Designing a minibinder against INO80 complex subunit E

The site on this Sarcopterygii protein is a long helical surface where leucines and aromatic rings lie among charged side chains. The chemical problem is to cover the greasy patches while accommodating the charges beside them.

Target sequence: MNGEAEIEIDYKKKYKNLKRKLKFLVYEQECFQEQLRKAQRKLLKVSRDKSFLLDRLLQYEQVDDDSSDQQRAALNRRNFSTG

Starting 94-residue binder, the first baseline: RRRRRRGGRRRRRRRRRRRRRRRRKLRRLIKKKSKEIEDIEKVLKKVLPGLKVNLKALEDIKKIEDDDDDTDDDDIELIKKLKKPIKKSIKLLE

The two are predicted to dock like this:
């Protein structure tokens, strides 16, 4: 009698605890998915911004690599001053 | 000769100085964006273990409910609904 009642009460406690744990996991999962969504959205935005800035920087580095304009201008000045 | 040299040199220096300042500003902005990416990666590093712990916990609950023939069908369906996006997210982050 006591053994059977204790086993039944133990199963009811275990079931109630499992339901509580499952409800908590639902909540935690929703929080994690929201954090993941936010992080992915922000990562996409920031990566696009960085790519745009890198493209602009490369344009300036190409112009600076063409800084042989001073040499070209010197050659042009030489051509103009040849008499 | 003085006239030619002086005018052209001064304009070239101003243009180079302006370009250098713009390049420095772009590098600062890029470094700031790189820092933001690092911060986002730290968040993702914390999310991944949490997803794995939750997946393990769901599998443990399912195992207990499968062993107990009084399984609630709504609980099994809920566990499936939660496991699917967790597995997808883990695969994406790994």
């Amino acid at each position: 009698m006591n053994g059977e009642a204790e086993i039944e009460i133990d199963y009811k406690k275990k079931y109630k605890n499992l339901k509580r744990k499952l409800k908590f996991l639902v909540y935690e999962q929703e929080c994690f998915q929201e954090q993941l969504r936010k992080a992915q959205r922000k990562l996409l935005k920031v990566s696009r911004d960085k790519s745009f800035l890198l493209d602009r920087l490369l344009q300036y580095e190409q112009v600076d690599d063409d800084s042989s304009d001073q040499q070209r201008a010197a050659l042009n000045r030489r051509n103009f001053s040849t008499g | 000769r003085r006239r030619r040299r002086r005018g052209g040199r001064r304009r070239r220096r101003r243009r180079r100085r302006r370009r250098r300042r713009r390049r420095r500003k772009l590098r600062r902005l890029i470094k700031k964006k790189s820092k933001e990416i690092e911060d986002i990666e730290k968040v993702l590093k914390k999310v991944l273990p949490g997803l794995k712990v939750n997946l393990k916990a769901l599998e443990d609950i399912k195992k207990i409910e499968d062993d107990d023939d009084d399984t609630d069908d709504d609980d099994i369906e809920l566990i499936k609904k939660l496991k699917k996006p967790i597995k997808k997210s883990i695969k994406l982050l790994e």

Nothing here is measured in a lab: all structures and outcomes are computed predictions. A letter with a number, such as L53, denotes a target residue, while "position" always refers to the binder.

Round 1. What follows from L to I at position 29, E to H at 36, N to E at 54 and D to R at 75? Prediction: The set is severely damaging. Position 54 leaves L25 and F32 and only grazes Q29, while the charge reversal at 75 removes a salt bridge to K19. Either loss could contribute.

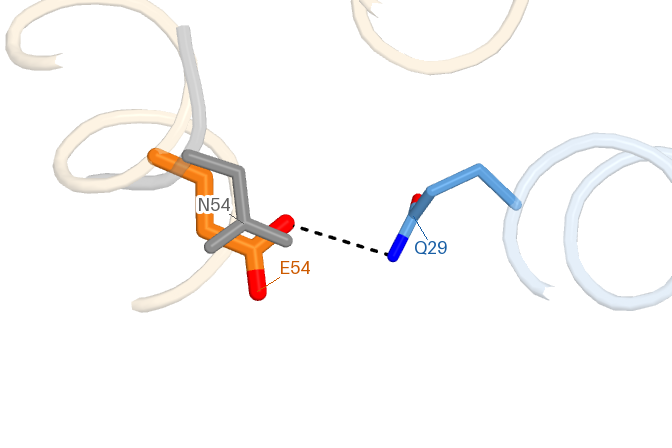
N to E at position 54 near Q29, superimposed, with the old side chain gray, the new orange and target residues blue. Dashes in these pictures mark polar contacts in a single prediction; a bond that most other predictions lack is treated as absent in the text.

Round 2. How does the binder take R to N at position 12, E to K at 36, I to V at 37 and I to E at 40? Prediction: Together they are damaging. Valine still reaches L43 and V46, but glutamate at 40 loses A39 and puts a charge beside L43, probably a poor match.

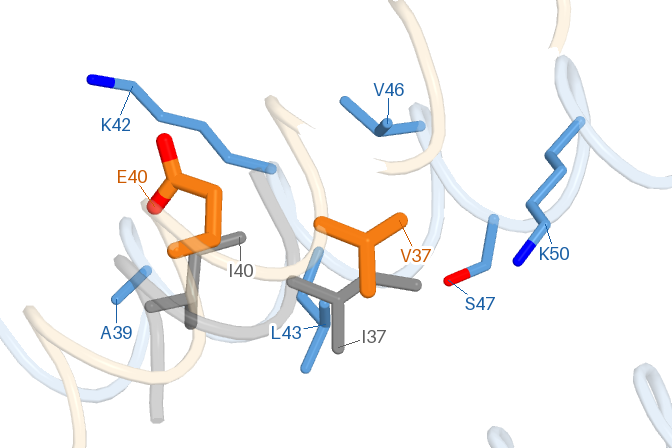
I to E at position 40 and I to V at 37, near A39, K42, L43 and V46.

Round 3. What about R to M at position 12, R to N at 16, E to F at 36 and I to Y at 61? Prediction: Heavy damage results. Tyrosine trades K21 for L18, and position 51 loses F32. These modest changes do not fully explain the drop.

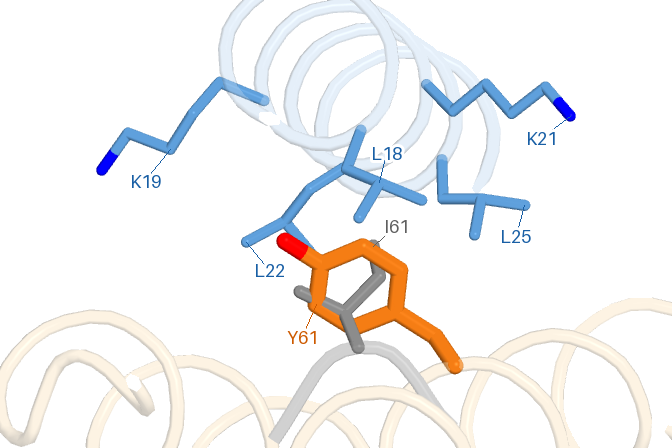
I to Y at position 61, near L18, K21 and L22.

Round 4. What comes of K to S at position 33, I to M at 40, G to P at 50 and L to N at 82? Prediction: The combination is severely damaging, and the binder cannot be placed reliably. Serine cannot reproduce the salt bridge to D49, and proline may distort the first helix, but the cause is uncertain.

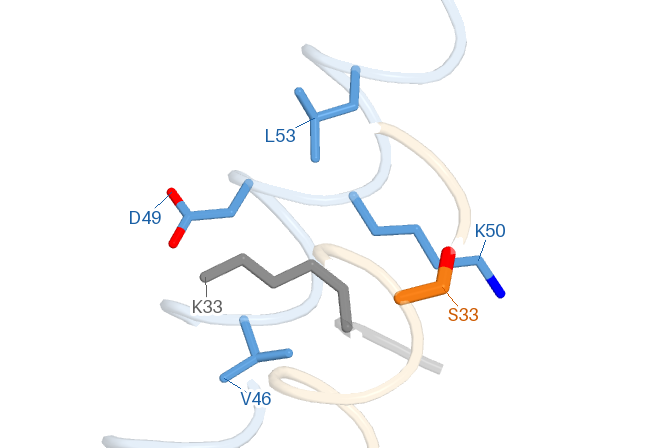
K to S at position 33, overlaid on the earlier pose, near V46, D49, K50 and L53.

Round 5. And I to L at position 30, K to Q at 33 and I to S at 79? Prediction: These are highly damaging, again leaving no dependable model of the complex. The original residues cover K50, L53, L54 and L57, pair with D49 and touch L22, so several supports may weaken at once.

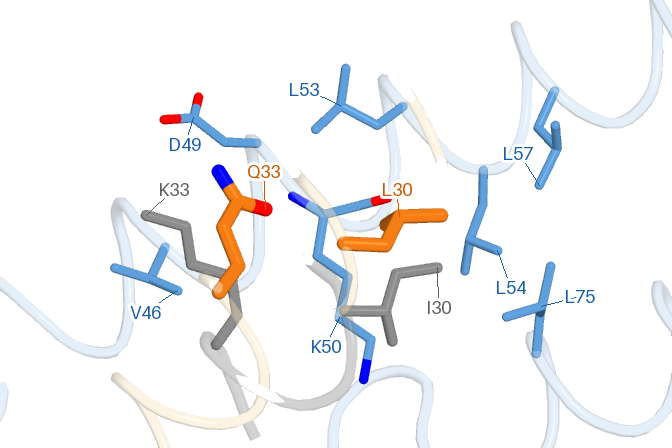
I to L at position 30 and K to Q at 33, near D49, K50, L53 and L57.

Round 6. How do L to F at position 29, V to L at 47 and L to F at 58 fare? Prediction: They are tolerated, though not kept. Position 47 adds Q35 and L36, and the ring at 58 extends to L22, V26 and Q29. Neighboring binder residues lose contacts, perhaps cancelling the gain.

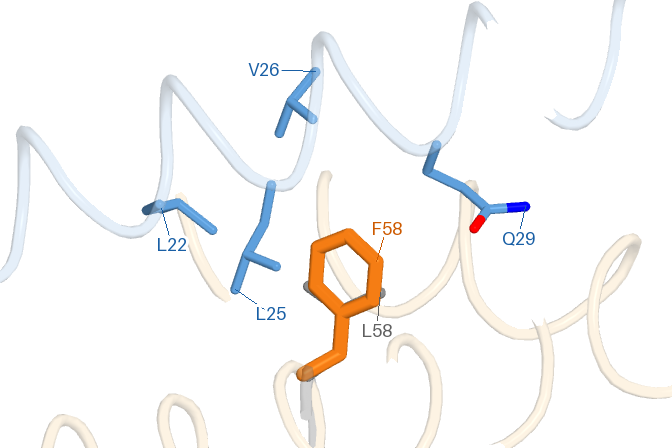
L to F at position 58, near L22, L25, V26 and Q29.

Round 7. What happens with I to K at position 37, N to Y at 54, I to L at 61 and L to F at 78? Prediction: The effect is damaging. The binder shifts, and these positions lose V46, F32, K21 and L22, respectively. Lysine likely suits the nonpolar L43/V46 patch less well than isoleucine.

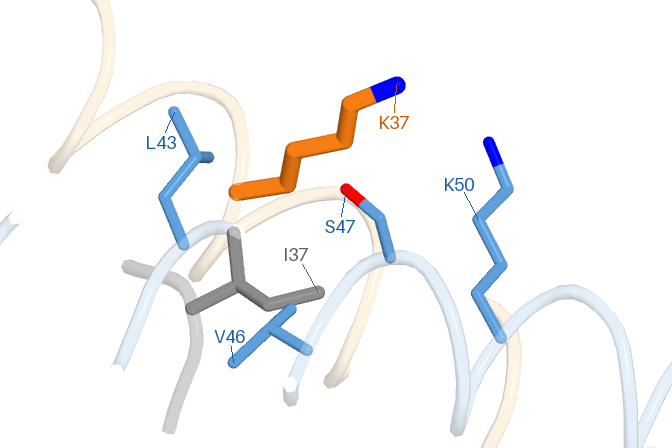
I to K at position 37, near L43 and V46.

Round 8. What of R to M at position 19, R to D at 23 and K to R at 33? Prediction: All three together are tolerated, and the baseline stands. Arginine preserves the salt bridge to D49. Position 23 loses its bridge to D64 and brings a like charge near E61, apparently at little cost.

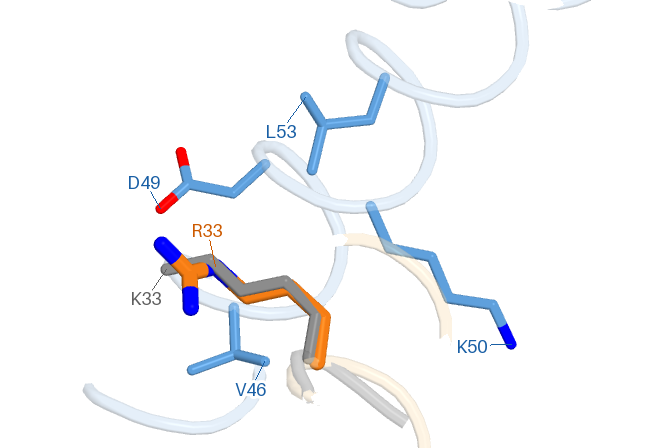
K to R at position 33, near V46, D49, K50 and L53.

Round 9. How about R to Q at positions 4, 12 and 23, with D to E at 75? Prediction: The set is tolerated, without displacing the baseline. Positions 4 and 12 have no lasting target contact, and glutamine at 23 hydrogen-bonds to D64. Both binder salt bridges to K19 disappear, suggesting they are dispensable here.

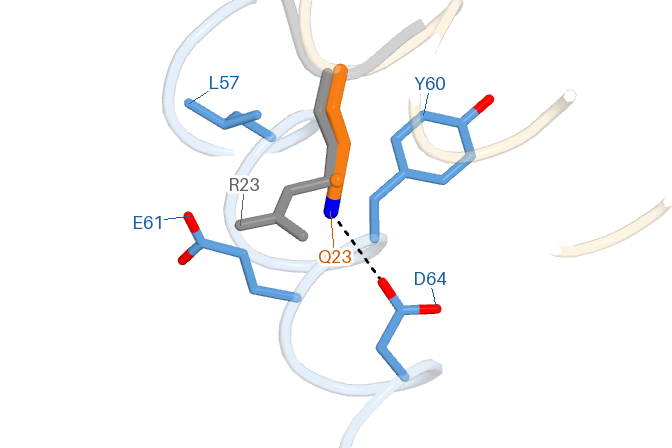
R to Q at position 23, near L57, Y60 and D64.

Round 10. What results from R to E at position 11, V to E at 43 and D to R at 70? Prediction: This trio is advantageous and becomes the baseline. Two previously unengaged positions find opposite charges: 43 pairs with K42, while 70, in the loop, pairs with E8 and lies against Y11 and Y15. Position 11 stays out of contact. Their separate contributions are unknown.

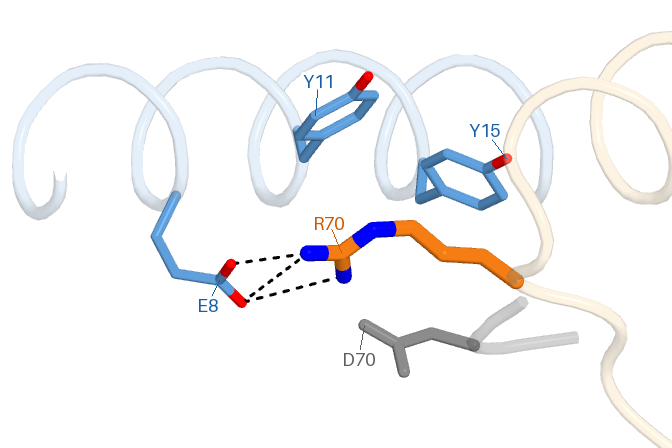
D to R at position 70, superimposed, near E8, Y11 and Y15.

Round 11. What is the effect of L to F at position 26, I to V at 30, R to G at 70 and S to L at 89? Prediction: It is damaging. Positions 26 and 30 both lose L57, plausibly leaving that leucine less covered. Glycine gives up the loop contacts at 70, and 89 exchanges a hydrogen bond to Q33 for contact with L36.

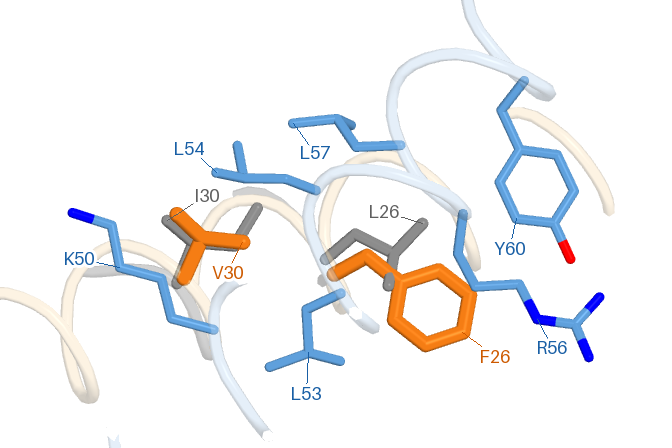
L to F at position 26 and I to V at 30, near L53, L54, L57 and Y60.

Round 12. How do R to V at position 27, L to K at 44 and L to I at 58 compare? Prediction: They are tolerated but not adopted. Lysine's long chain keeps L36 and A39 while adding a hydrogen bond to Q40. Position 23 takes over the salt bridge to E61 from 27.

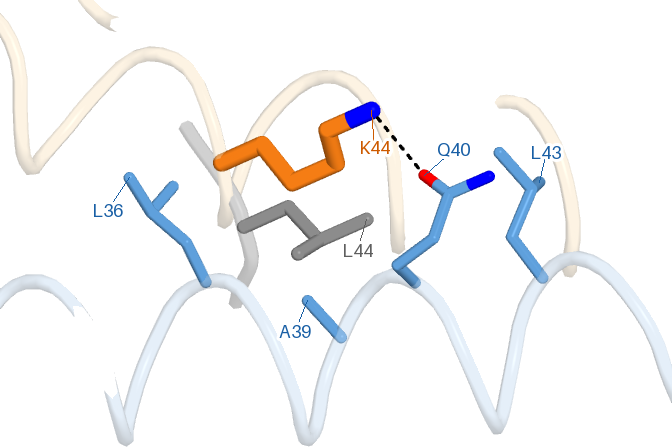
L to K at position 44, near L36, A39 and Q40.

Round 13. What follows R to L at position 19, L to E at 51, R to M at 70 and L to Y at 92? Prediction: The damage is severe. The binder moves, salt bridges to D64 and E8 break, and position 51 leaves F32. Positions 54, 57 and 58 all release L25, so lost hydrophobic cover is a plausible cause.

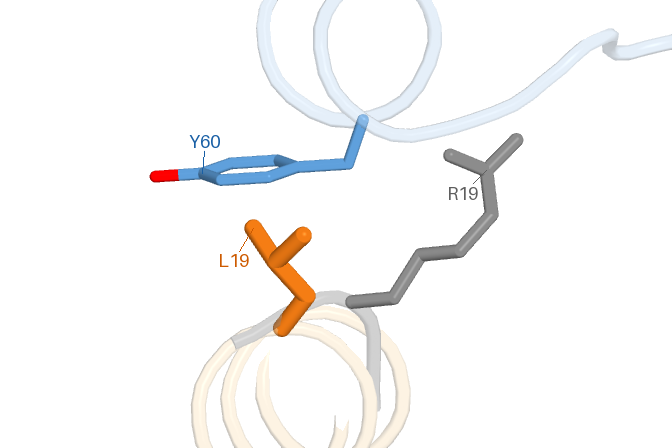
R to L at position 19, superimposed, near Y60.

Round 14. And I to Q at position 37, E to T at 43, A to L at 57 and L to A at 92? Prediction: The group is damaging. Polar glutamine loses V46, as lysine did, and threonine cannot form the salt bridge to K42. Added contact between position 57 and K21 seemingly does not compensate.

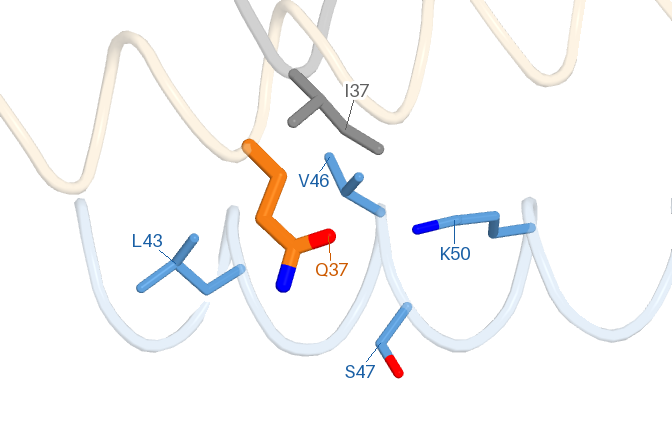
I to Q at position 37, near L43 and V46.

Round 15. What do L to P at position 58, I to T at 61 and L to Y at 82 bring? Prediction: They are strongly damaging. Positions 58 and 61 lose their hold on K21, L22 and L25, and tyrosine keeps V26 but drops Q29. Proline may also disrupt the helix.

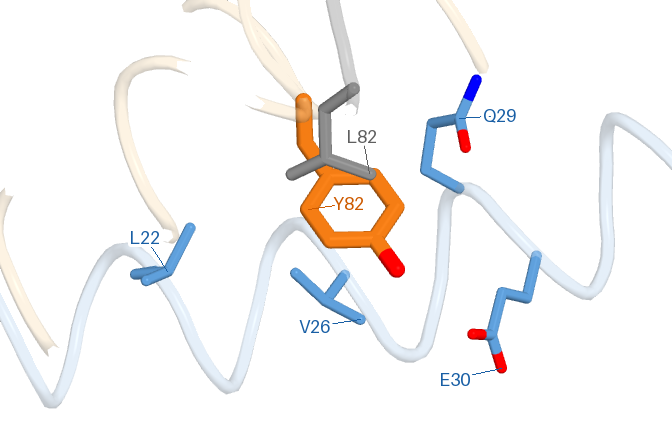
L to Y at position 82, near V26 and Q29.

Round 16. How does the design respond to K to D at position 33, N to L at 54 and E to R at 65? Prediction: The substitutions are damaging overall. Aspartate faces D49 with a like charge, probably turning attraction into repulsion. Position 65 leaves Y15, although leucine at 54 adds E28 and Q29.

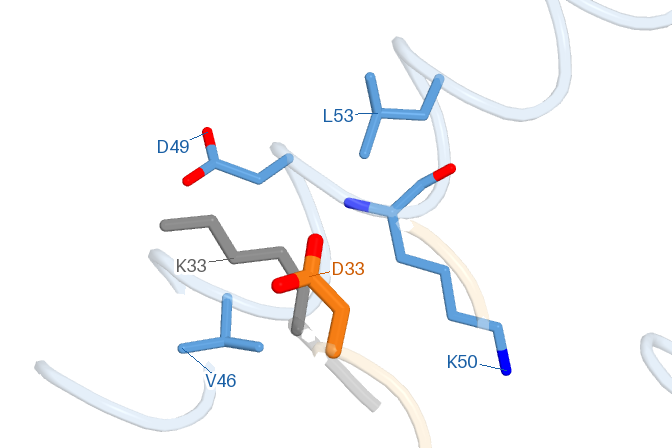
K to D at position 33, superimposed, near V46, D49 and K50.

Round 17. What about R to Y at position 23, L to F at 51 and L to M at 58? Prediction: These are tolerated, leaving the baseline unchanged. Tyrosine keeps L57 and Y60, methionine keeps L25, and phenylalanine adds Q33 and L36 to F32. Nonpolar coverage appears largely preserved.

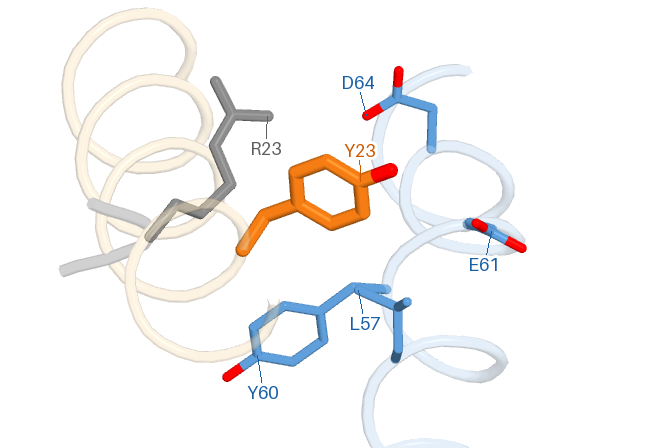
R to Y at position 23, near L57 and Y60.

Round 18. What comes of R to S at position 19, E to F at 65 and R to E at 70? Prediction: The outcome is neutral, and the baseline stays. Serine hydrogen-bonds to D64, while position 70 loses E8, Y11 and Y15. Phenylalanine at 65 covers Y15 and L18, possibly offsetting that loss.

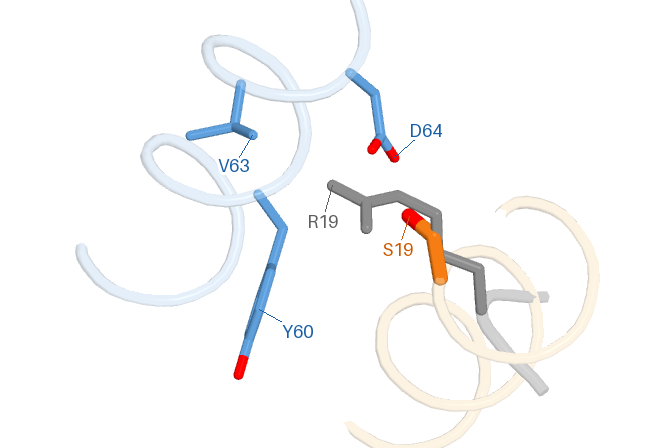
R to S at position 19, near V63 and D64.

Round 19. How do R to A at position 19, E to F at 65, L to T at 78 and P to S at 85 fare? Prediction: The combination is advantageous and is kept. Phenylalanine again covers Y15 and L18, now with arginine retained at 70. Serine hydrogen-bonds to Q29 and Q33, which proline only brushed, and may steady the second helix. Positions 19 and 78 give up some contact, and no single substitution can be credited.

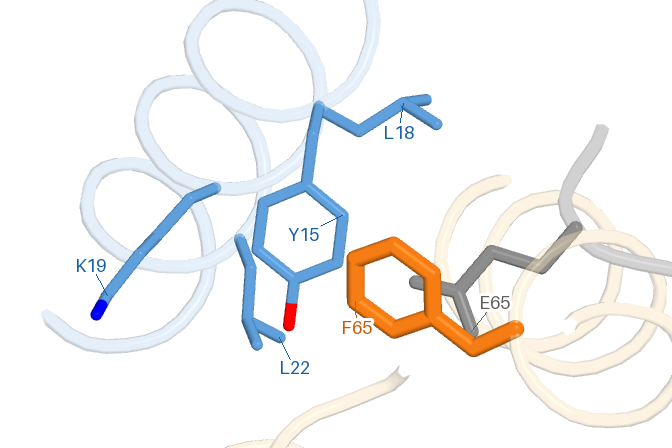
E to F at position 65, near Y15 and L18.

The best design carries the substitutions from rounds 10 and 19, and its interface is predicted with confidence: RRRRRRGGRRERRRRRRRARRRRRKLRRLIKKKSKEIEDIEKELKKVLPGLKVNLKALEDIKKIFDDDDRTDDDDIETIKKLKKSIKKSIKLLE

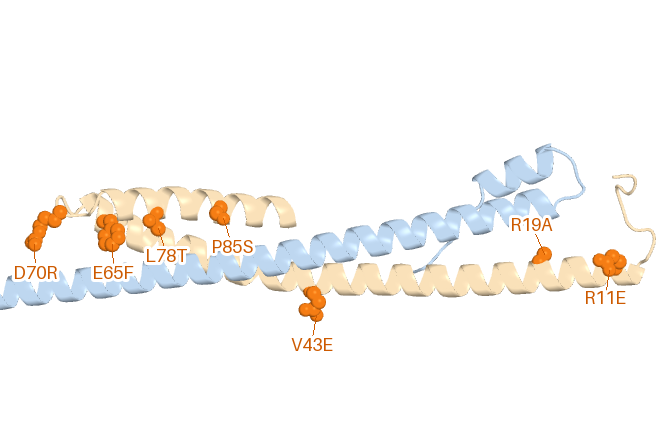
The final complex, with the target pale blue, the binder pale orange and substituted side chains as orange spheres.

What does this target want from a binder? The predictions favor a long hydrophobic stripe, though grouped substitutions make each preference an inference. Aliphatic residues at positions 26 and 30 cover the surface around L57, and isoleucines at 37 and 40 cover A39, L43 and V46. Nonpolar residues at 47 and 51 meet F32, while 58, 61 and 82 cover the stretch from K21 to V26. Position 58 accepts several hydrophobic shapes.

Around this stripe, the predictions favor lysine or arginine at 33 for D49 and asparagine at 54. The advantageous sets bring glutamate at 43, phenylalanine at 65, arginine at 70 and serine at 85, while positions 19 and 23 are permissive. The predictions argue against acid at 33, 40 or 51, polar residues at 37, replacing isoleucine at 30 or 61, and new prolines in the first helix.